# Reshaping an antibody interface on an archaeal peroxiredoxin

The starting design was an antibody Fv, a pair of heavy-chain and light-chain variable domains, set against an archaeal peroxiredoxin. The target sequence may cover just one domain of that protein. All structures and binding outcomes here were computed, and none was measured in an assay.

Target: MMTMETTRSEVRKKNKLVLVVSKGTLDGAYPAFILATTAAAQGMDVYMYFTFGGMKLLTKGQLENLSTSKDLGLTTEQLKELVARGGMPTIDQMLKMAAEAGVHINACSPTMKLFGTTKENLVLPEADVVGASTFLEWASDPDAITLFI

Starting design: VH: EVQLQESGPSLVKPSQTLSLTCSVTGDSIRGRYWSWIRKFPGNKLEYMGYISSGGSTYYHPSLKSRISITRDTSKNQYYLQLNSVTTEDTATYYCARPPQIYWGQGTSVTVSS VL: DIVLTQSPATLSVTPGDSVSLSCRASQSVWFFLHWYQQKSHESPRLLIKYAEILDSGIPSRFSGSGSGTDFTLSINSVETEDFGMYFCQQLLKYPYTFGGGTKLEIK

Modelled complex:
Amino acid sequence: MMTMETTRSEVRKKNKLVLVVSKGTLDGAYPAFILATTAAAQGMDVYMYFTFGGMKLLTKGQLENLSTSKDLGLTTEQLKELVARGGMPTIDQMLKMAAEAGVHINACSPTMKLFGTTKENLVLPEADVVGASTFLEWASDPDAITLFI
Amino acid sequence: EVQLQESGPSLVKPSQTLSLTCSVTGDSIRGRYWSWIRKFPGNKLEYMGYISSGGSTYYHPSLKSRISITRDTSKNQYYLQLNSVTTEDTATYYCARPPQIYWGQGTSVTVSS
Amino acid sequence: DIVLTQSPATLSVTPGDSVSLSCRASQSVWFFLHWYQQKSHESPRLLIKYAEILDSGIPSRFSGSGSGTDFTLSINSVETEDFGMYFCQQLLKYPYTFGGGTKLEIK
Repeated sequence: MMTMETTRSEVRKKNKLVLVVSKGTLDGAYPAFILATTAAAQGMDVYMYFTFGGMKLLTKGQLENLSTSKDLGLTTEQLKELVARGGMPTIDQMLKMAAEAGVHINACSPTMKLFGTTKENLVLPEADVVGASTFLEWASDPDAITLFI
Repeated sequence: EVQLQESGPSLVKPSQTLSLTCSVTGDSIRGRYWSWIRKFPGNKLEYMGYISSGGSTYYHPSLKSRISITRDTSKNQYYLQLNSVTTEDTATYYCARPPQIYWGQGTSVTVSS
Repeated sequence: DIVLTQSPATLSVTPGDSVSLSCRASQSVWFFLHWYQQKSHESPRLLIKYAEILDSGIPSRFSGSGSGTDFTLSINSVETEDFGMYFCQQLLKYPYTFGGGTKLEIK
């Protein structure tokens, strides 16, 4: 904390994090949830927008079928075992914890129409179903950090 | 600033239902999780359950047959109902906003004849 | 259920001392652990979020460390207002559980 704040005294602090989550890989999901949860813990207003591949992270029954990035050099079974032995939360747990922490969980409406996903298919009943115009309202905030993951 | 305040009876007879209200100011209860926690004599804390932003609930397994958490978004209040109380339910009851950043002041409830 | 064991049960110190309070989980909770302070007749006050993040308004003499199963709350140069109970809570698996507490008292 002290060293980072000292080296960044010239940078205006941002109070909102807007994440587009487009990857449904196991190893892609963890960075998204870690950033969202950490930002929320630091007092930021956090919006996650799940689209295309990322929709798997919100869809009942698909959390068990997440692929693993080729670049990681591990099979999905190997990664799942490392996660379990390391005591890391499952993706389902990470999602629920993000929601409890006040992270705004949003499903991309065009993606749902494309994939035939209904709101009843979502693992979190509280997730909002929104379109790109709503996303752009969040992302247009000059105090927002916007990341595509 | 978010503020939570518990209200309800301080004395309840065994076998009756304990009903508590949490009044929330400074934020809408819609769109957030809201929880109940109790502290027994002897400093033991128990997470009783929550109502989610979508209205679904989670309850501690030991309470599942007797507990109900509900809300009224128009009054910006949420509620605890604990049925068939015994002296073992004597505790200070807190409402809290997950992940327990904001706590109410607490209300002491005694279950006694 | 995940059991959190806090030690010591009581810690007697003189203002100005530096102290460390321990919380040990029966299984990994990764970094999903909060620390609370509770003074007599008050509600719990959040000190540390997710093992190491100081809550807004908490003095910098408080710090948290650890991950997995072993966690420490440190108070550098205890002040008179710091005496009271300290609890840890895990937030990884339902039911969420609390430690039994450490009482910090004046020597």

Numbering runs sequentially along each chain and follows no antibody scheme.

Light-chain W30, F32 and L92 covered a greasy target patch formed by I34, M88, P89, M94 and M97. Light-chain Y50 rested on target T37 and A41, and light-chain K49 hydrogen-bonded to the A41 backbone. Two target glutamates offered polar footholds: E100 accepted hydrogen bonds from light-chain Y94 and Y96, and E126 accepted one from heavy-chain Y33.

In each round, a script made replacements in the working design, the best so far, and the variant was compared with it.

## Round 1: heavy-chain S52→L / light-chain Y96→S

Heavy-chain S52 grazed target E126, while light-chain Y96 lay against target E100 and hydrogen-bonded to it. Replacing them with leucine and serine brought a large predicted loss, and the pair was dropped.

No reliable pose emerged. Leucine is an awkward neighbor for a carboxylate, and serine lacks tyrosine's reach, so either could have been responsible.

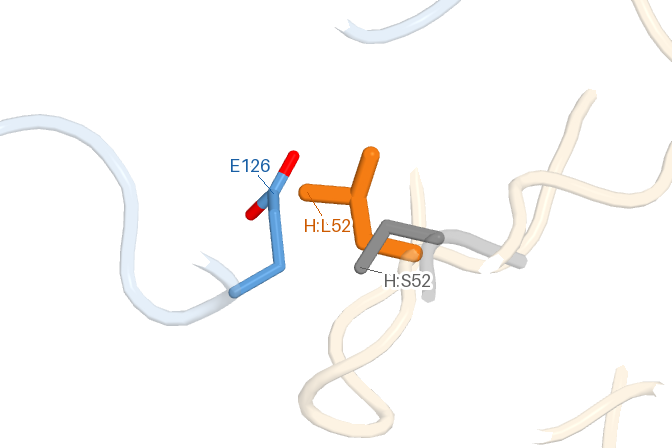
Heavy-chain S52→L, overlaid on the earlier pose near target E126, with the old side chain gray, the new one orange and target residues blue. Dashes in these pictures mark polar contacts in a single prediction; some don't hold up in repeat predictions, and the text doesn't count them.

## Round 2: light-chain S28→T

Light-chain S28, in CDR-L1, brushed target G86 and G87. The threonine variant came out far behind in the prediction and was discarded.

Its placement on the target was uncertain. Threonine keeps the hydroxyl but adds a methyl branch, which may be hard to accommodate so close to the target backbone.

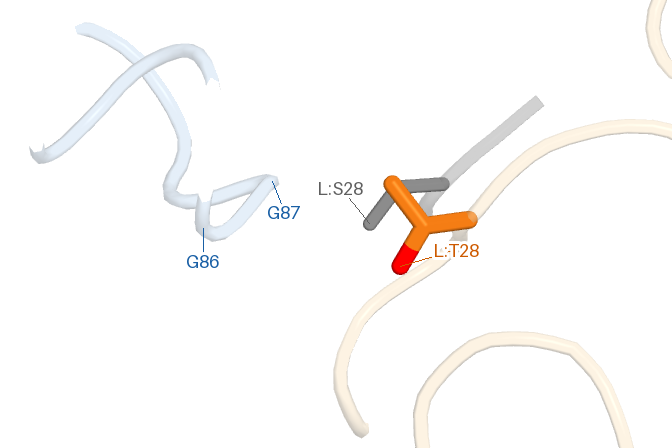
Light-chain S28→T beside target G86 and G87.

## Round 3: light-chain Y94→H

Light-chain Y94, in CDR-L3, both contacted and hydrogen-bonded to target E100. Histidine made a poorer predicted binder, so tyrosine stayed.

The variant had no dependable pose. Histidine can donate a hydrogen bond, but its shorter side chain may not reach the glutamate.

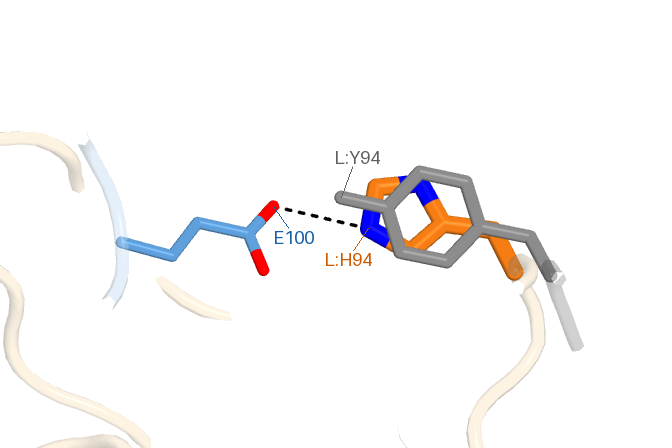
Light-chain Y94→H near target E100.

## Round 4: light-chain W30→M

Light-chain W30 spread across target I34, M88, P89 and M94. Methionine caused a large predicted loss and was not kept.

The complex could not be modelled with confidence. Although hydrophobic, a thin, flexible methionine probably cannot cover this patch as a broad, rigid indole does.

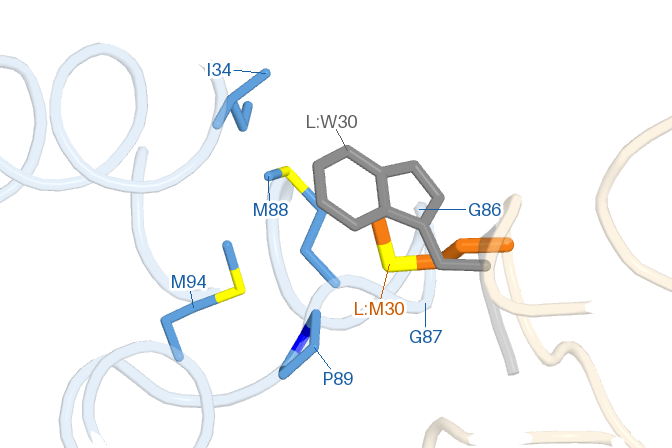
Light-chain W30→M among target I34, M88, P89 and M94.

## Round 5: heavy-chain G54→S

Heavy-chain G54, in CDR-H2, made only glancing contact with target E126. Serine came out ahead in the prediction and entered the working design.

The new side chain nestled against target P125 and E126. A small polar group likely filled empty space while suiting the charged neighbor.

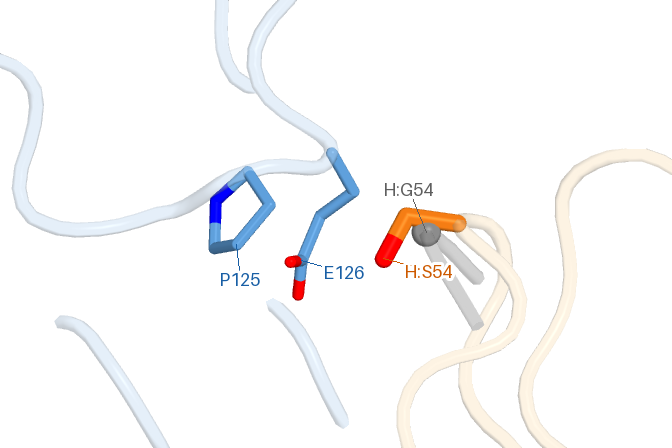
Heavy-chain G54→S beside target P125 and E126.

## Round 6: light-chain S28→G

In the updated working design, light-chain S28 hydrogen-bonded to the backbone of target G87. Glycine gave a predicted loss, and serine was retained.

Only a faint contact with G87 remained. Losing the hydroxyl's bond plausibly explains the cost, though threonine had already shown that a hydroxyl alone was not enough.

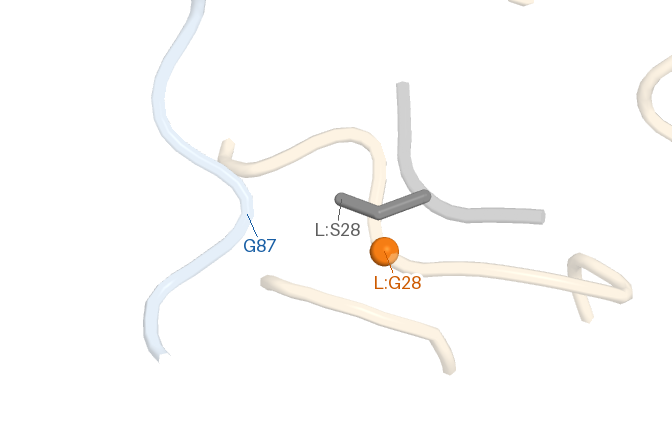
Light-chain S28→G next to target G87.

## Round 7: light-chain L92→F

Light-chain L92 leaned on target P89 and M97. With phenylalanine, predicted binding was about level, and the working design stood.

The ring contacted target G87, M88 and P89, and its backbone hydrogen-bonded to target Q93, but the M97 contact went. Light-chain F32 also traded target M94 for T37. These gains and losses may have cancelled.

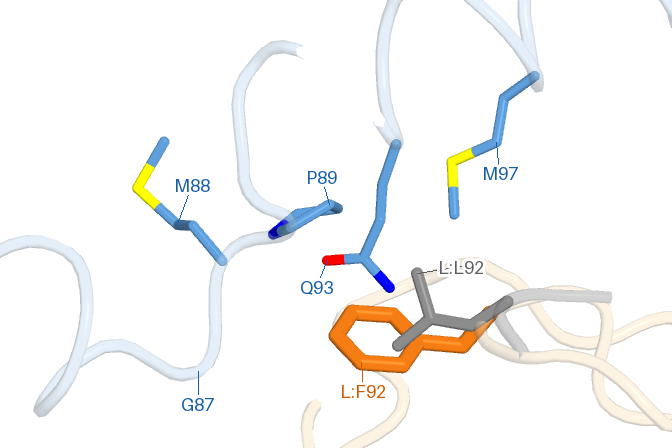
Light-chain L92→F among target G87, M88, P89, Q93 and M97.

## Round 8: light-chain I53→T

Light-chain I53, in CDR-L2, sat against target A41 and Q42. Threonine made little difference to the prediction and was not adopted.

It held no lasting contact with the target, suggesting that isoleucine's packing on this helix contributed little.

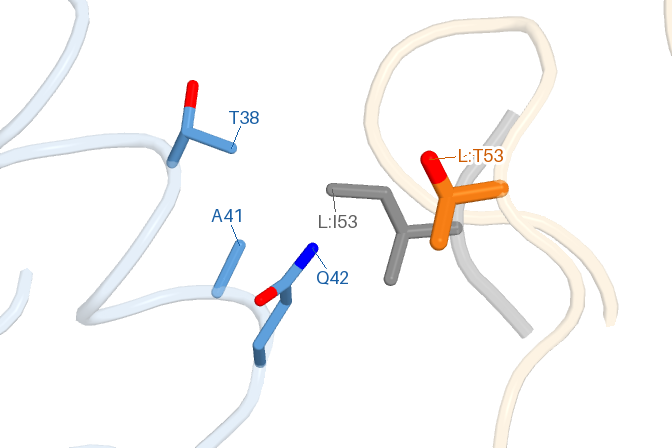
Light-chain I53→T near target T38, A41 and Q42.

## Round 9: light-chain S28→I

Isoleucine replaced light-chain S28, the hydrogen-bond partner of the target G87 backbone. The result was a much poorer predicted binder and was set aside.

Isoleucine touched G87 without bonding to it, and light-chain F32 lost contact with target M94. Both branched residues tried here fared very badly and glycine less so, suggesting a tight spot that favors a small hydrogen-bond donor.

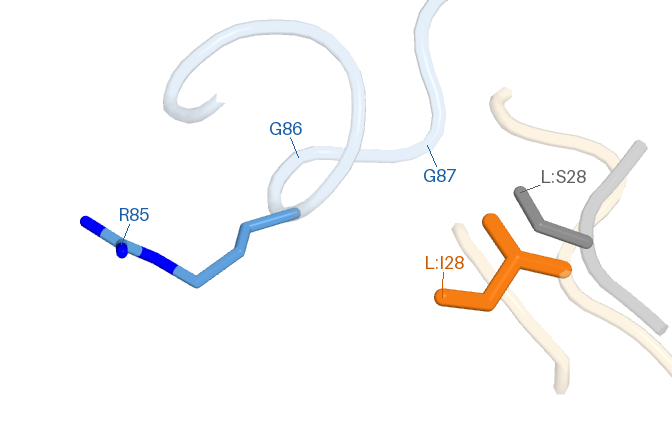
Light-chain S28→I beside target R85, G86 and G87.

## Round 10: heavy-chain P99→S / light-chain Y94→A

Heavy-chain P99, in CDR-H3, rested on target A101, and light-chain Y94 hydrogen-bonded to target E100. The serine and alanine variant fell far behind in the prediction, so neither was kept.

No convincing pose was found. Alanine cannot make tyrosine's bond, and serine may have loosened the loop, but their effects could not be separated.

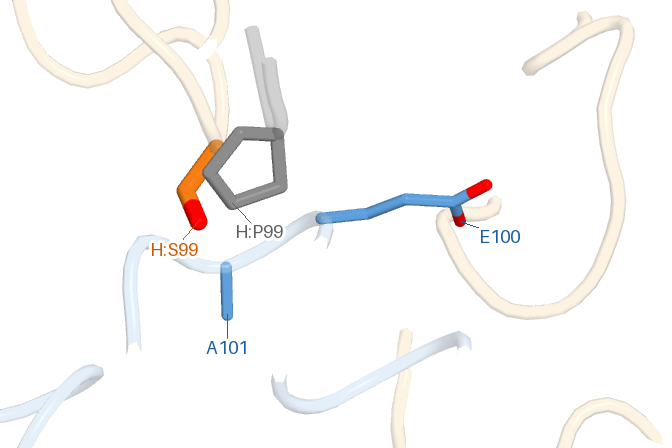
Heavy-chain P99→S near target E100 and A101.

## Round 11: heavy-chain S53→Y / light-chain F32→Y

Heavy-chain S53 skimmed target E126, and light-chain F32 lay on target P89, M94 and M97. Two tyrosines left the prediction roughly unchanged, and neither was carried forward.

Light-chain Y32 preserved phenylalanine's contacts. Heavy-chain Y53 settled against E126, and heavy-chain S52 gained a hydrogen bond to it. The contacts do not explain why this brought no benefit.

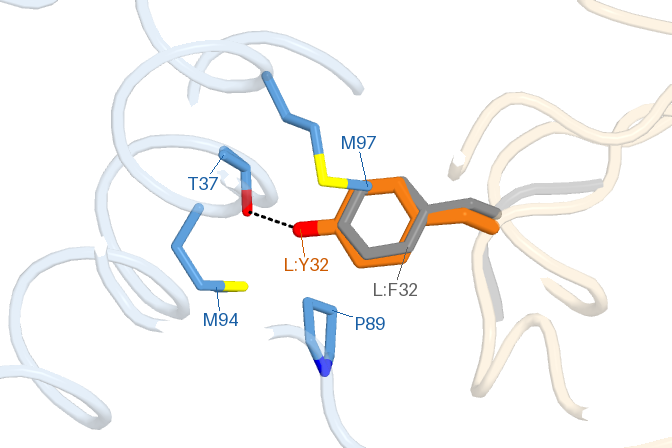
Light-chain F32→Y among target T37, P89, M94 and M97.

## Round 12: light-chain F32→Q

Glutamine took the place of light-chain F32 over target P89, M94 and M97. This was a comparable predicted binder, so phenylalanine remained.

Only the M97 contact survived. The position apparently tolerated losing its ring, perhaps because light-chain W30 also covered P89 and M94.

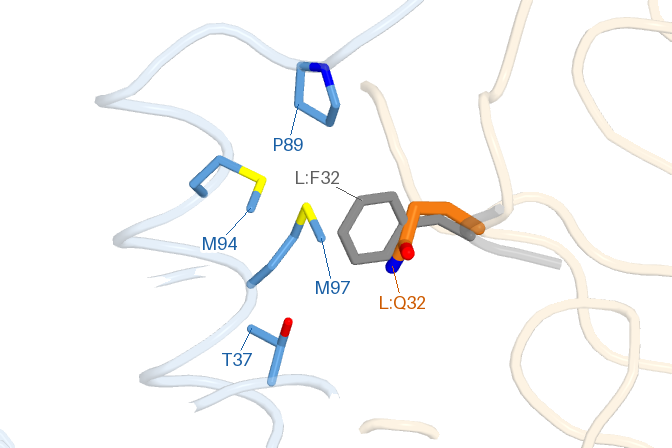
Light-chain F32→Q near target P89, M94 and M97.

## Round 13: heavy-chain R32→K

Heavy-chain R32, in CDR-H1, lightly touched target A101 and G102. Lysine produced a large predicted loss and was rejected.

It kept the positive charge but made no persistent target contact. Losing so light a touch hardly explains the result; arginine may also have helped shape the antibody's loops.

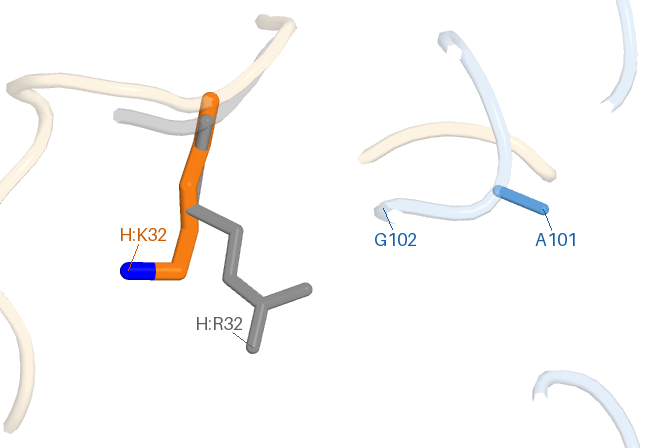
Heavy-chain R32→K near target A101 and G102.

## Round 14: light-chain I53→L / L92→M

Light-chain I53 contacted target A41 and Q42, and light-chain L92 contacted target P89 and M97. Leucine and methionine together yielded a predicted gain, and both joined the working design.

L53 only grazed A41, while M92 lay on P89. These sparser contacts do not account for the gain, and neither replacement can be credited alone.

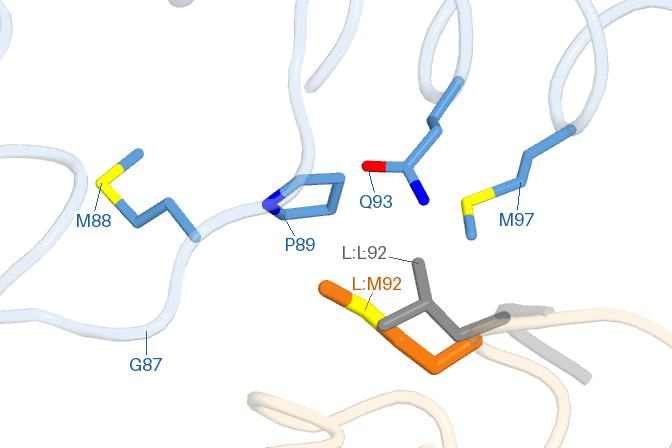
Light-chain L92→M near target P89, Q93 and M97.

## Round 15: heavy-chain P98→N

Heavy-chain P98, in CDR-H3, pressed against target E100. Asparagine made a better predicted binder and was carried forward.

N98 itself only brushed E100. Elsewhere, heavy-chain S52 and S54 both gained hydrogen bonds to target E126, with S52 also packing against it. Removing proline's constraint may have let the heavy chain settle more favorably on that target loop.

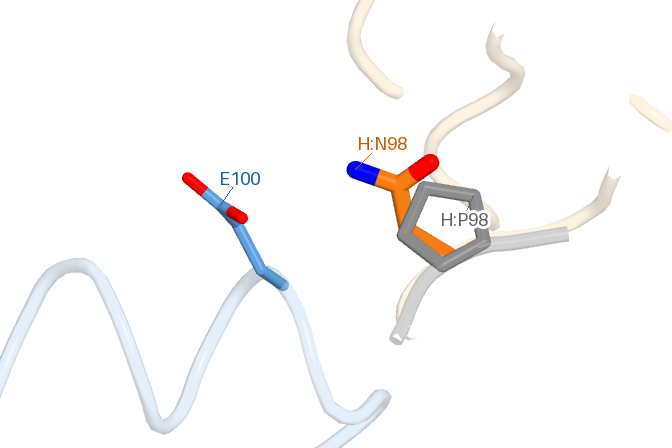
Heavy-chain P98→N beside target E100.

## Round 16: heavy-chain N98→P / light-chain L53→D

Heavy-chain N98 was in light contact with target E100, as was light-chain L53 with target A41 and Q42. Proline and aspartate came out far behind in the prediction, and both were dropped.

Proline again packed on E100, and the bonds from heavy-chain S52 and S54 to target E126 vanished. D53 had no stable target contact. Undoing the previous gain probably contributed, and a charge beside A41 may have added to the cost.

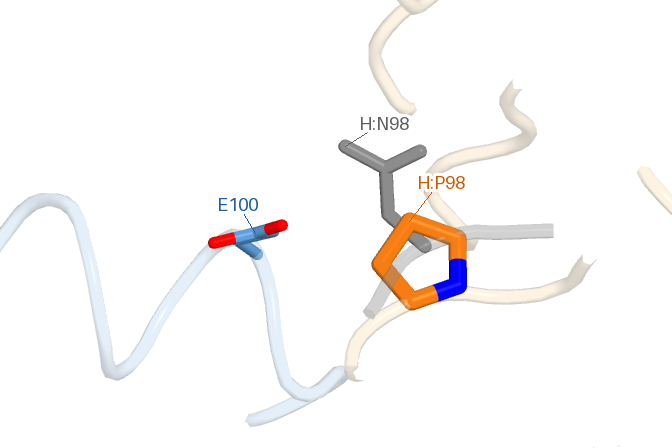
Heavy-chain N98→P beside target E100.

## Round 17: heavy-chain I101→D / light-chain L53→I

Heavy-chain I101, in CDR-H3, had no consistent target contact, and light-chain L53 skimmed target A41 and Q42. Aspartate and isoleucine gave a predicted gain, and both were kept.

I53 packed against A41, while D101 made no steady contact either. Heavy-chain R32 now rested on target G102, and light-chain M92 lost a contact it had acquired with target M97. The aspartate may have acted indirectly through loop shape, but its share is unknown.

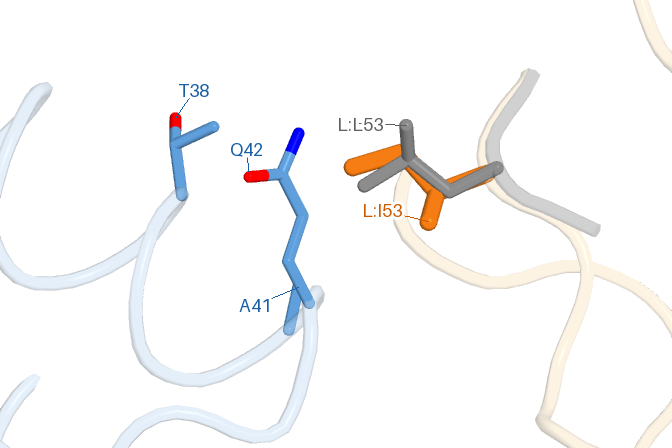
Light-chain L53→I near target T38, A41 and Q42.

## The resulting design

The round 17 variant was the best overall, a far better predicted binder than the start, with a confidently modelled interface. It carried heavy-chain G54→S / P98→N / I101→D and light-chain L92→M. Light-chain position 53 had returned to its original isoleucine.

Final design: VH: EVQLQESGPSLVKPSQTLSLTCSVTGDSIRGRYWSWIRKFPGNKLEYMGYISSSGSTYYHPSLKSRISITRDTSKNQYYLQLNSVTTEDTATYYCARNPQDYWGQGTSVTVSS VL: DIVLTQSPATLSVTPGDSVSLSCRASQSVWFFLHWYQQKSHESPRLLIKYAEILDSGIPSRFSGSGSGTDFTLSINSVETEDFGMYFCQQLMKYPYTFGGGTKLEIK

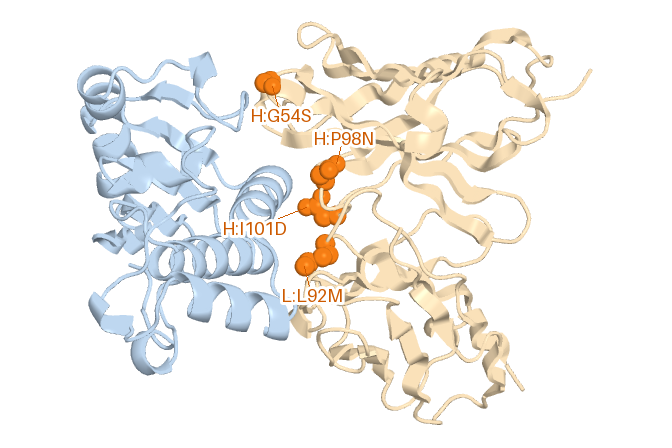
The final complex, with the target pale blue, the binder pale orange and side chains that differ from the start as orange spheres.

## What this target wants

The predictions favor a broad aromatic at light-chain 30, covering target I34, M88, P89 and M94, and a serine at light-chain 28 bonding to the target G87 backbone. Light-chain 32, 53 and 92 were more forgiving, while light-chain K49 and Y50, against target A41, went untested.

They also favor hydrogen-bond donors around both target glutamates. In the final model, E100 was held by light-chain Y94 and Y96 and heavy-chain N98, and E126 by heavy-chain Y33, S52 and S54. Heavy-chain R32 and P99 rested alongside on target G102 and A101.

The predictions argue against branching or glycine at light-chain 28, methionine at light-chain 30, shortening the tyrosines that reach target E100, proline at heavy-chain 98 and lysine at heavy-chain 32. Even a conservative replacement at a lightly contacting position could carry a large predicted cost.